Client: The target is PTS sugar transporter subunit IIA from Coriobacteriales.

Target sequence: MHSGMSDFITADHVFLHNPATTQEEVMEFIAREAVSLGYATDAPLLVQALNTREAEGSTGMVSGIAIPHAKSSAVQKPLVMVLRFTHPIDWETMDKQPVTCAIALLIPDSSAGEPYLRLLSKLAVALMSSDFCEVLLTSDDAEKIADTIDERL

Starting nanobody sequence: QVQLVESGGGMVQPGGSLRLSCAASGFTYTDYEDSWVRRAPGKGPEWVSTIRAKTGTTSYAESVEGRFTISRDNAKNTLYLQMNSLKPEDTALYYCAKLTEGDDGGPYFYWGQGTQVTVSS

The two are predicted to dock like this:
Amino acid sequence: MHSGMSDFITADHVFLHNPATTQEEVMEFIAREAVSLGYATDAPLLVQALNTREAEGSTGMVSGIAIPHAKSSAVQKPLVMVLRFTHPIDWETMDKQPVTCAIALLIPDSSAGEPYLRLLSKLAVALMSSDFCEVLLTSDDAEKIADTIDERL
Amino acid sequence: QVQLVESGGGMVQPGGSLRLSCAASGFTYTDYEDSWVRRAPGKGPEWVSTIRAKTGTTSYAESVEGRFTISRDNAKNTLYLQMNSLKPEDTALYYCAKLTEGDDGGPYFYWGQGTQVTVSS
Repeated sequence: MHSGMSDFITADHVFLHNPATTQEEVMEFIAREAVSLGYATDAPLLVQALNTREAEGSTGMVSGIAIPHAKSSAVQKPLVMVLRFTHPIDWETMDKQPVTCAIALLIPDSSAGEPYLRLLSKLAVALMSSDFCEVLLTSDDAEKIADTIDERL
Repeated sequence: QVQLVESGGGMVQPGGSLRLSCAASGFTYTDYEDSWVRRAPGKGPEWVSTIRAKTGTTSYAESVEGRFTISRDNAKNTLYLQMNSLKPEDTALYYCAKLTEGDDGGPYFYWGQGTQVTVSS
């Protein structure tokens, strides 16, 4: 049944019309907002974790979507965020298209691995649905976006 | 530096078979899941199949179940997709993807560059 990690995405985690223009600005926004929302305590450390993960292999997927993700001691509670950008972001992706939407997944160091591995697996599969991606890329309703993600987790 | 390289694609007649391979190198983390994903011309990506590293449990998209078989060779660090009874609608660029476990900075998700499969008469 639908339990576990789906409770960490709400409308307050959806940031439409985001003005970032570079991947660096995206990572900085993710970290700053994770702290502002009360999910993390050290934005510079979280930026470092996101950049370190990205250096191991790009998190850019298809259809203009990326899934930047990191496990870090800076994260106190698991968090999913959605960012939709007003400008395409240069980012290495599977289909060579720039990124217009990011789904960020932040995981505490102390968390047992299986639930968060399953969450990332489900999210990656959801990104293979055109209906799912259409909601992320086109909806102006933050609650609809959050609910659409929550339904797949 | 990690790398996934797909191979085994090509042209084949309807009803034919192909076996895709995905060689993984540079990975120091424990594998959690390996998957195949495909992207048909003019369409979005479609999940095809997943194998869970610890249990060997497999799952398949309804459109390929009974025709495709995912498997791993752990000694060679290689993922396979055996594709039988191929149909024109199986024509796509096929990517492998790997989800790894790790205490530091993970879980991590990676994919390759893809290998083309074309099914036509």

Consultant: All structures and effects on binding discussed here are computed predictions, not measurements.

Client: What does P107E do in the binder's CDR3?

Consultant: Predicted affinity falls. In the parent, the best design so far, P107 rests against target I107, Y116, L117 and L120, and its backbone hydrogen-bonds to target H69. The mutant has no reliable pose, but a longer, charged side chain probably suits that hydrophobic patch poorly.

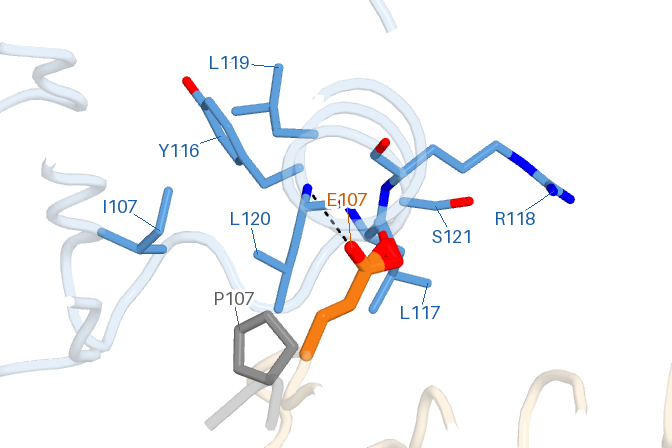
P107E near target Y116, L117 and L120, with the old side chain gray, the new one orange and target residues blue. These views use one predicted model apiece and draw its polar contacts as dashes; the text follows the consensus of the predictions, so the two can differ.

Client: And G102P, in the same loop?

Consultant: It lowers predicted affinity. G102 only grazes target K71, and the mutant cannot be placed with confidence, so contacts explain little. Proline may restrict a backbone shape that glycine allows.

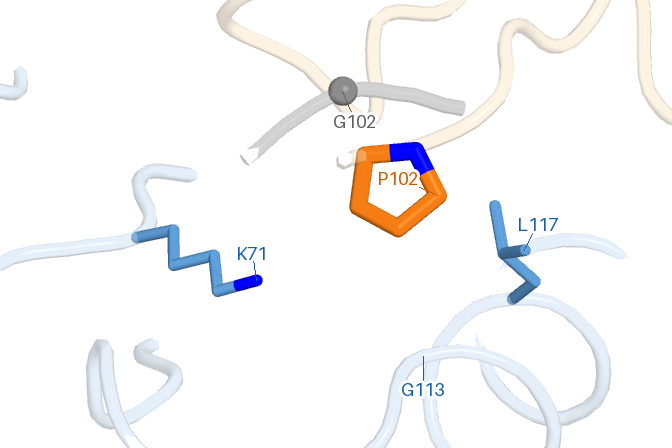
G102P laid onto the parent's pose, near target K71, G113 and L117.

Client: What about E33Y/T100K?

Consultant: Predicted affinity falls sharply. In the parent, E33 in CDR1 hydrogen-bonds to target S121, while T100 in CDR3 brushes target L117. The mutant's pose is uncertain. Disturbing that hydrogen bond could matter, but either substitution may be responsible.

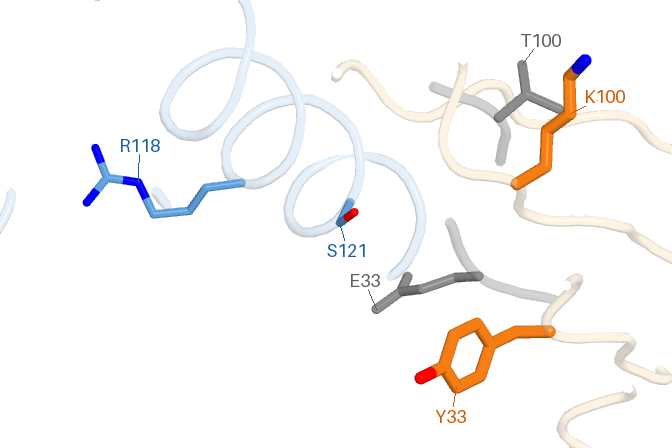
E33Y/T100K with target R118 and S121.

Client: How does R52E/G106W fare?

Consultant: The pair reduces predicted affinity. R52 in CDR2 forms a salt bridge with target E114 in the parent, and G106 in CDR3 lightly touches target K71. Glutamate might repel E114, or tryptophan might crowd the loop, but there is no dependable pose to tell which.

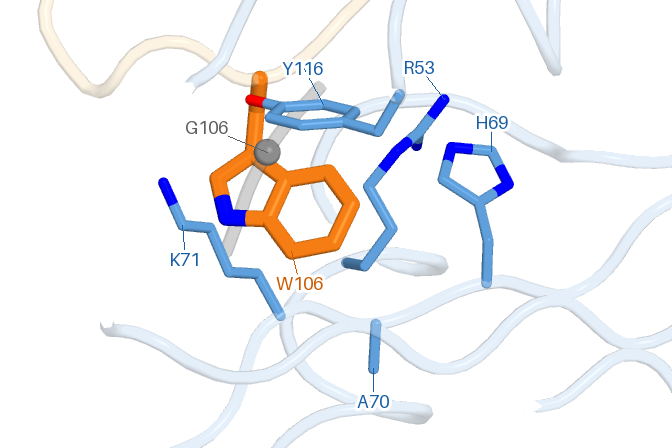
G106W with target R53, H69, A70, K71 and Y116.

Client: What happens with E101W?

Consultant: There is a fall in predicted affinity. The parent's E101, in CDR3, lies against target L117. A hydrophobic neighbor does not guarantee room for a large ring, which may be the trouble here, though the mutant's contacts are unresolved.

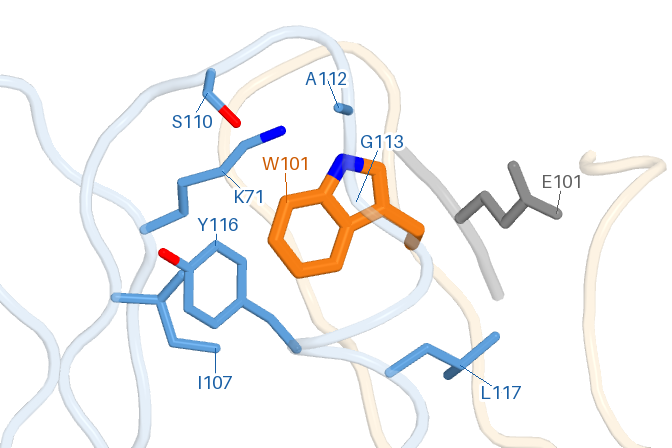
E101W among target residues including K71, Y116 and L117.

Client: And G105P?

Consultant: Predicted affinity drops steeply. G105 makes only glancing contact with target K71, and no convincing complex emerges for the mutant. As at binder position 102, I suspect the loop needs a conformation that proline disfavors.

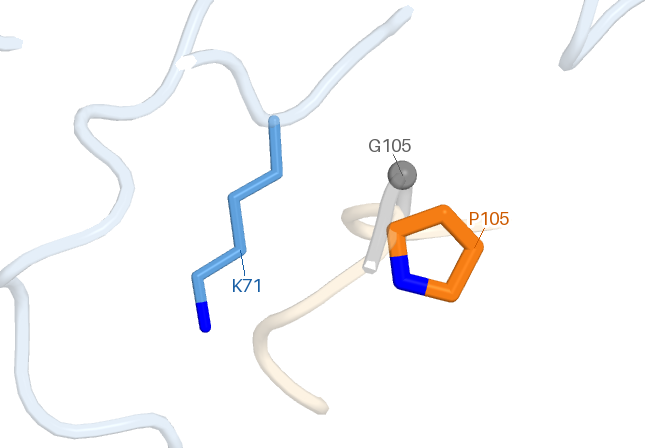
G105P laid onto the parent's pose, beside target K71.

Client: What does R52D do on its own?

Consultant: Predicted affinity is about unchanged, so the starting design remains the parent. Aspartate makes no lasting target contact, and both the salt bridge to target E114 and binder Y32's hydrogen bond to it disappear. Those bonds apparently add little net benefit, as is common when water competes for polar groups.

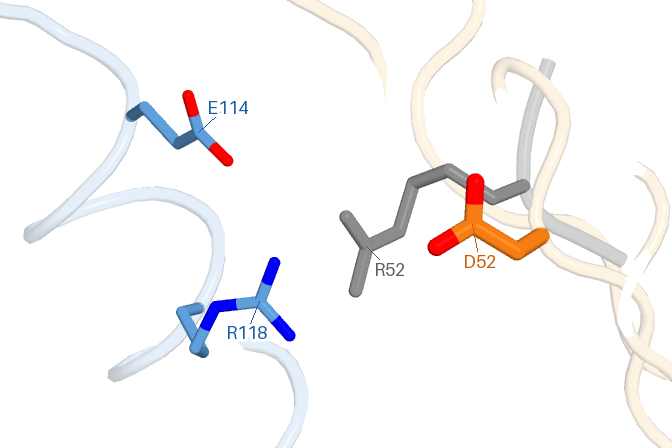
R52D with target E114 and R118.

Client: How about T100D?

Consultant: This mutant loses predicted affinity. T100 scarcely reaches target L117, and the mutant has no trustworthy pose, so the contacts offer no explanation. The position may help shape CDR3.

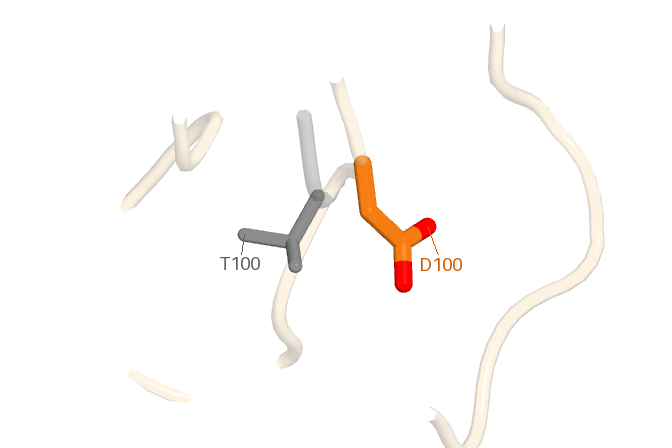
T100D, with no target residue close enough to be drawn.

Client: What comes of D31N/G106L?

Consultant: Predicted affinity rises, and this mutant becomes the parent. Position 31 in CDR1 has no stable target contact before or after. Where G106 only skims target K71, L106 packs against target R53, H69 and K71. Even charged residues offer nonpolar carbon surfaces that leucine can cover.

Nearby, binder P107 gains a backbone hydrogen bond to target R53, and binder Y108 meets target E56. Binder L99 loses target L117 and L120, and P107 loses target I107. Leucine looks the likelier cause of the gain, but neither substitution appears alone.

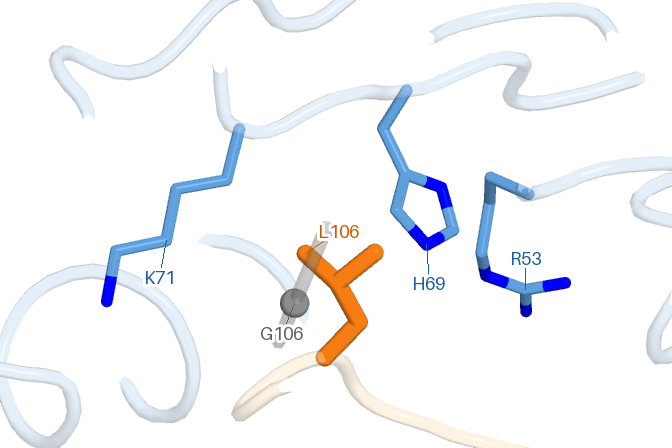
G106L with target R53, H69 and K71.

Client: What does R52H do to this parent?

Consultant: Predicted affinity holds roughly level, and the substitution is not kept. R52 pairs with target E114 but also sits near the like charge of target R118. Histidine has no persistent target contact, so losing an attraction and a repulsion together may cancel out. Binder F109 also loses contact with target L120.

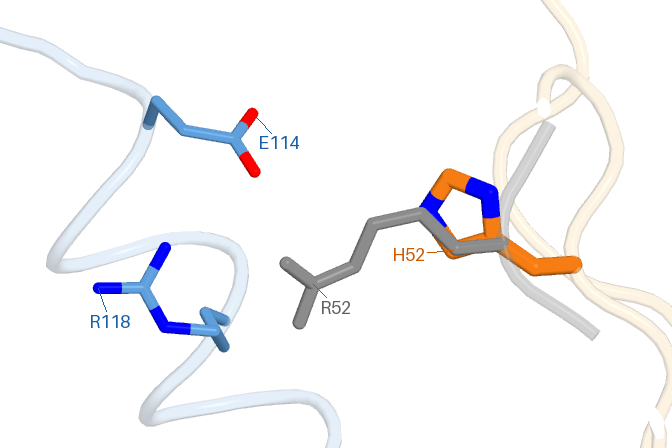
R52H with target E114 and R118.

Client: And Y29R/R52Q?

Consultant: Together they raise predicted affinity, and both carry forward. Y29 in CDR1 hardly touches target E56, whereas R29 forms a salt bridge with it. Q52 gives up the bridge to target E114 and removes a positive charge near target R118. Since R52D and R52H change little, the new bridge is a plausible source of the gain, though the pair does not isolate it.

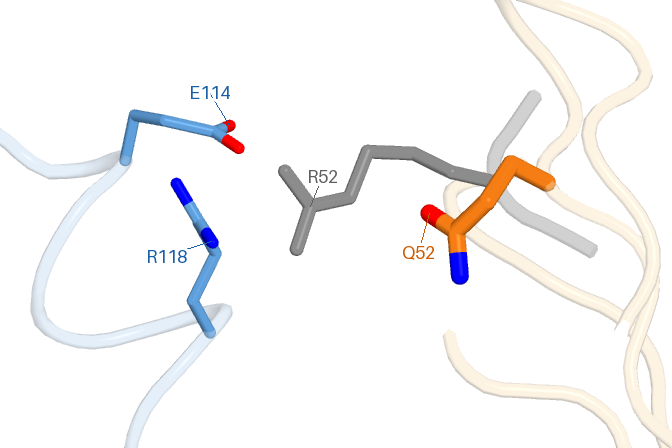
R52Q with target E114 and R118.

Client: What is the effect of P107G?

Consultant: Predicted affinity rises, making this the new parent. Glycine gives up proline's packing against target H69, L117 and L120 but keeps the backbone hydrogen bonds to target R53 and H69. Binder framework residue W47 gains a backbone-to-backbone hydrogen bond with target M128, while binder R39 loses a salt bridge to target D95 and binder F109 loses target I67.

I infer that the backbone matters more than the side chain here, and that glycine lets the binder settle differently.

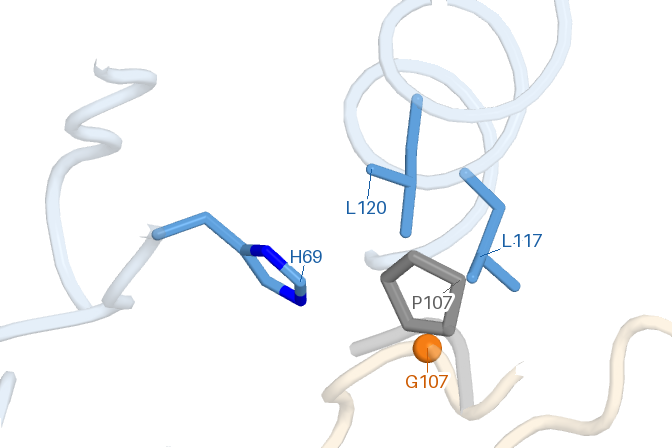
P107G with target H69, L117 and L120.

Client: How does Y32N/F109M compare?

Consultant: Predicted affinity falls far below the parent's. Y32 in CDR1 hydrogen-bonds to target E114 and packs against it and L117, while the shorter N32 merely brushes target L117 and S121. F109 in CDR3 covers target M61, L120 and A124, and methionine keeps M61 and A124 but misses L120. Both rings seem to supply useful packing, although their shares of the loss cannot be separated.

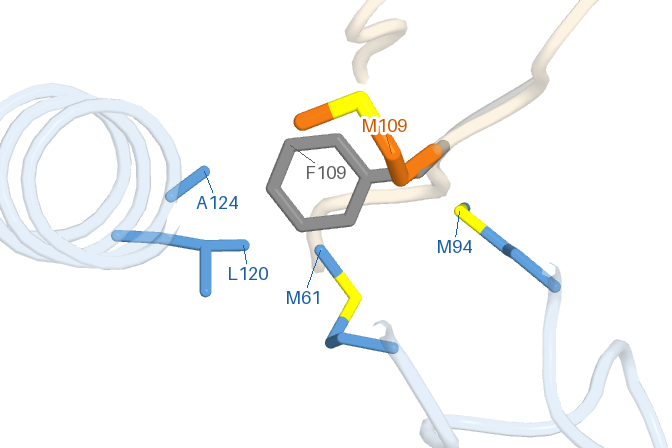
F109M with target M61, M94, L120 and A124.

Client: What about G105D/Y108F?

Consultant: The result is a large fall in predicted affinity. In the parent, G105 grazes target K71 and Y116, and Y108 lies against target R53 and E56. The mutant's placement is unreliable. Aspartate may constrain the loop or repel binder D103 and D104, and phenylalanine removes a hydroxyl suited to charged neighbors. Either could contribute.

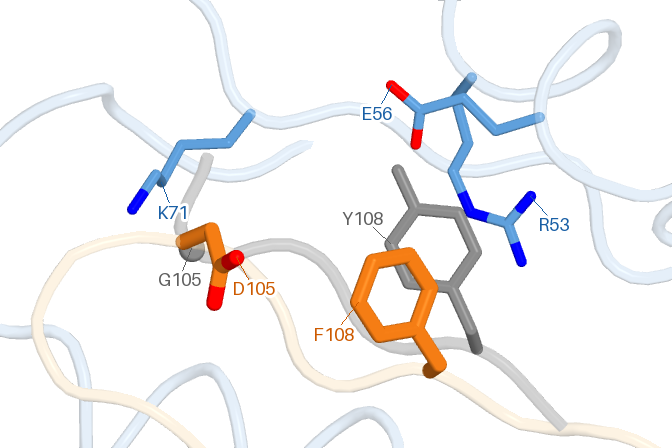
G105D/Y108F with target R53, E56 and K71.

Client: And G107W?

Consultant: Predicted affinity plunges. The parent's G107 bonds through its backbone to target R53 and H69, and the mutant has no credible pose. With glutamate also unfavorable and glycine preferred to proline, this position probably has little room for a side chain.

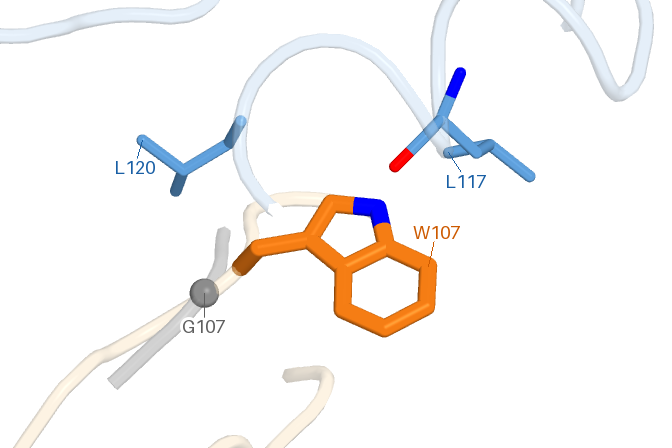
G107W with target L117 and L120.

Client: Which design comes out best overall?

Consultant: The one carrying Y29R/D31N/R52Q/G106L/P107G. Its predicted affinity is far above the starting design's, and its interface is modelled with confidence.

Final sequence: QVQLVESGGGMVQPGGSLRLSCAASGFTRTNYEDSWVRRAPGKGPEWVSTIQAKTGTTSYAESVEGRFTISRDNAKNTLYLQMNSLKPEDTALYYCAKLTEGDDGLGYFYWGQGTQVTVSS

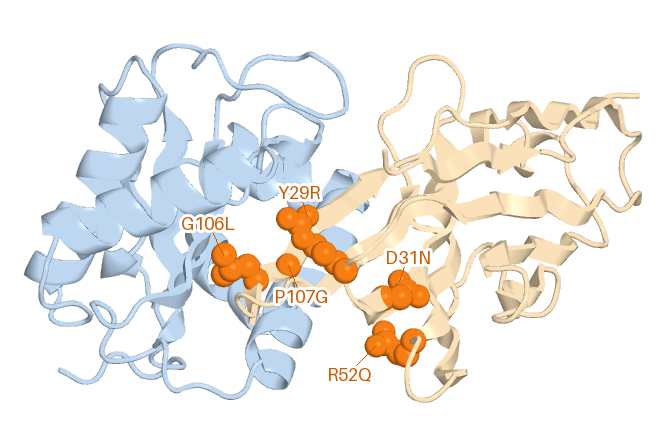
The whole final complex, with the target pale blue, the binder pale orange and side chains that differ from the start as orange spheres.

Client: So what does this target want from a binder?

Consultant: The predictions favor a CDR3 with leucine at 106 against target R53, A70, K71 and Y116, followed by glycine at 107 offering its backbone to target R53 and H69. They favor keeping the binder's aromatics: Y108 against target R53 and E56, F109 on M61, L120 and A124, and Y32 on E114 and L117. In CDR1, arginine at 29 pairs with target E56, and E33 hydrogen-bonds to target S121. Apart from position 107, these preferences rest on paired substitutions.

Binder framework residues P45, W47 and W111 together cover hydrophobic target V62, M94, V125 and M128, though no mutant tests them. Binder position 52 can do without its salt bridge.

The predictions disfavor proline at binder positions 102 and 105, aspartate at 100, tryptophan at 101, and a bulky or acidic side chain at 107.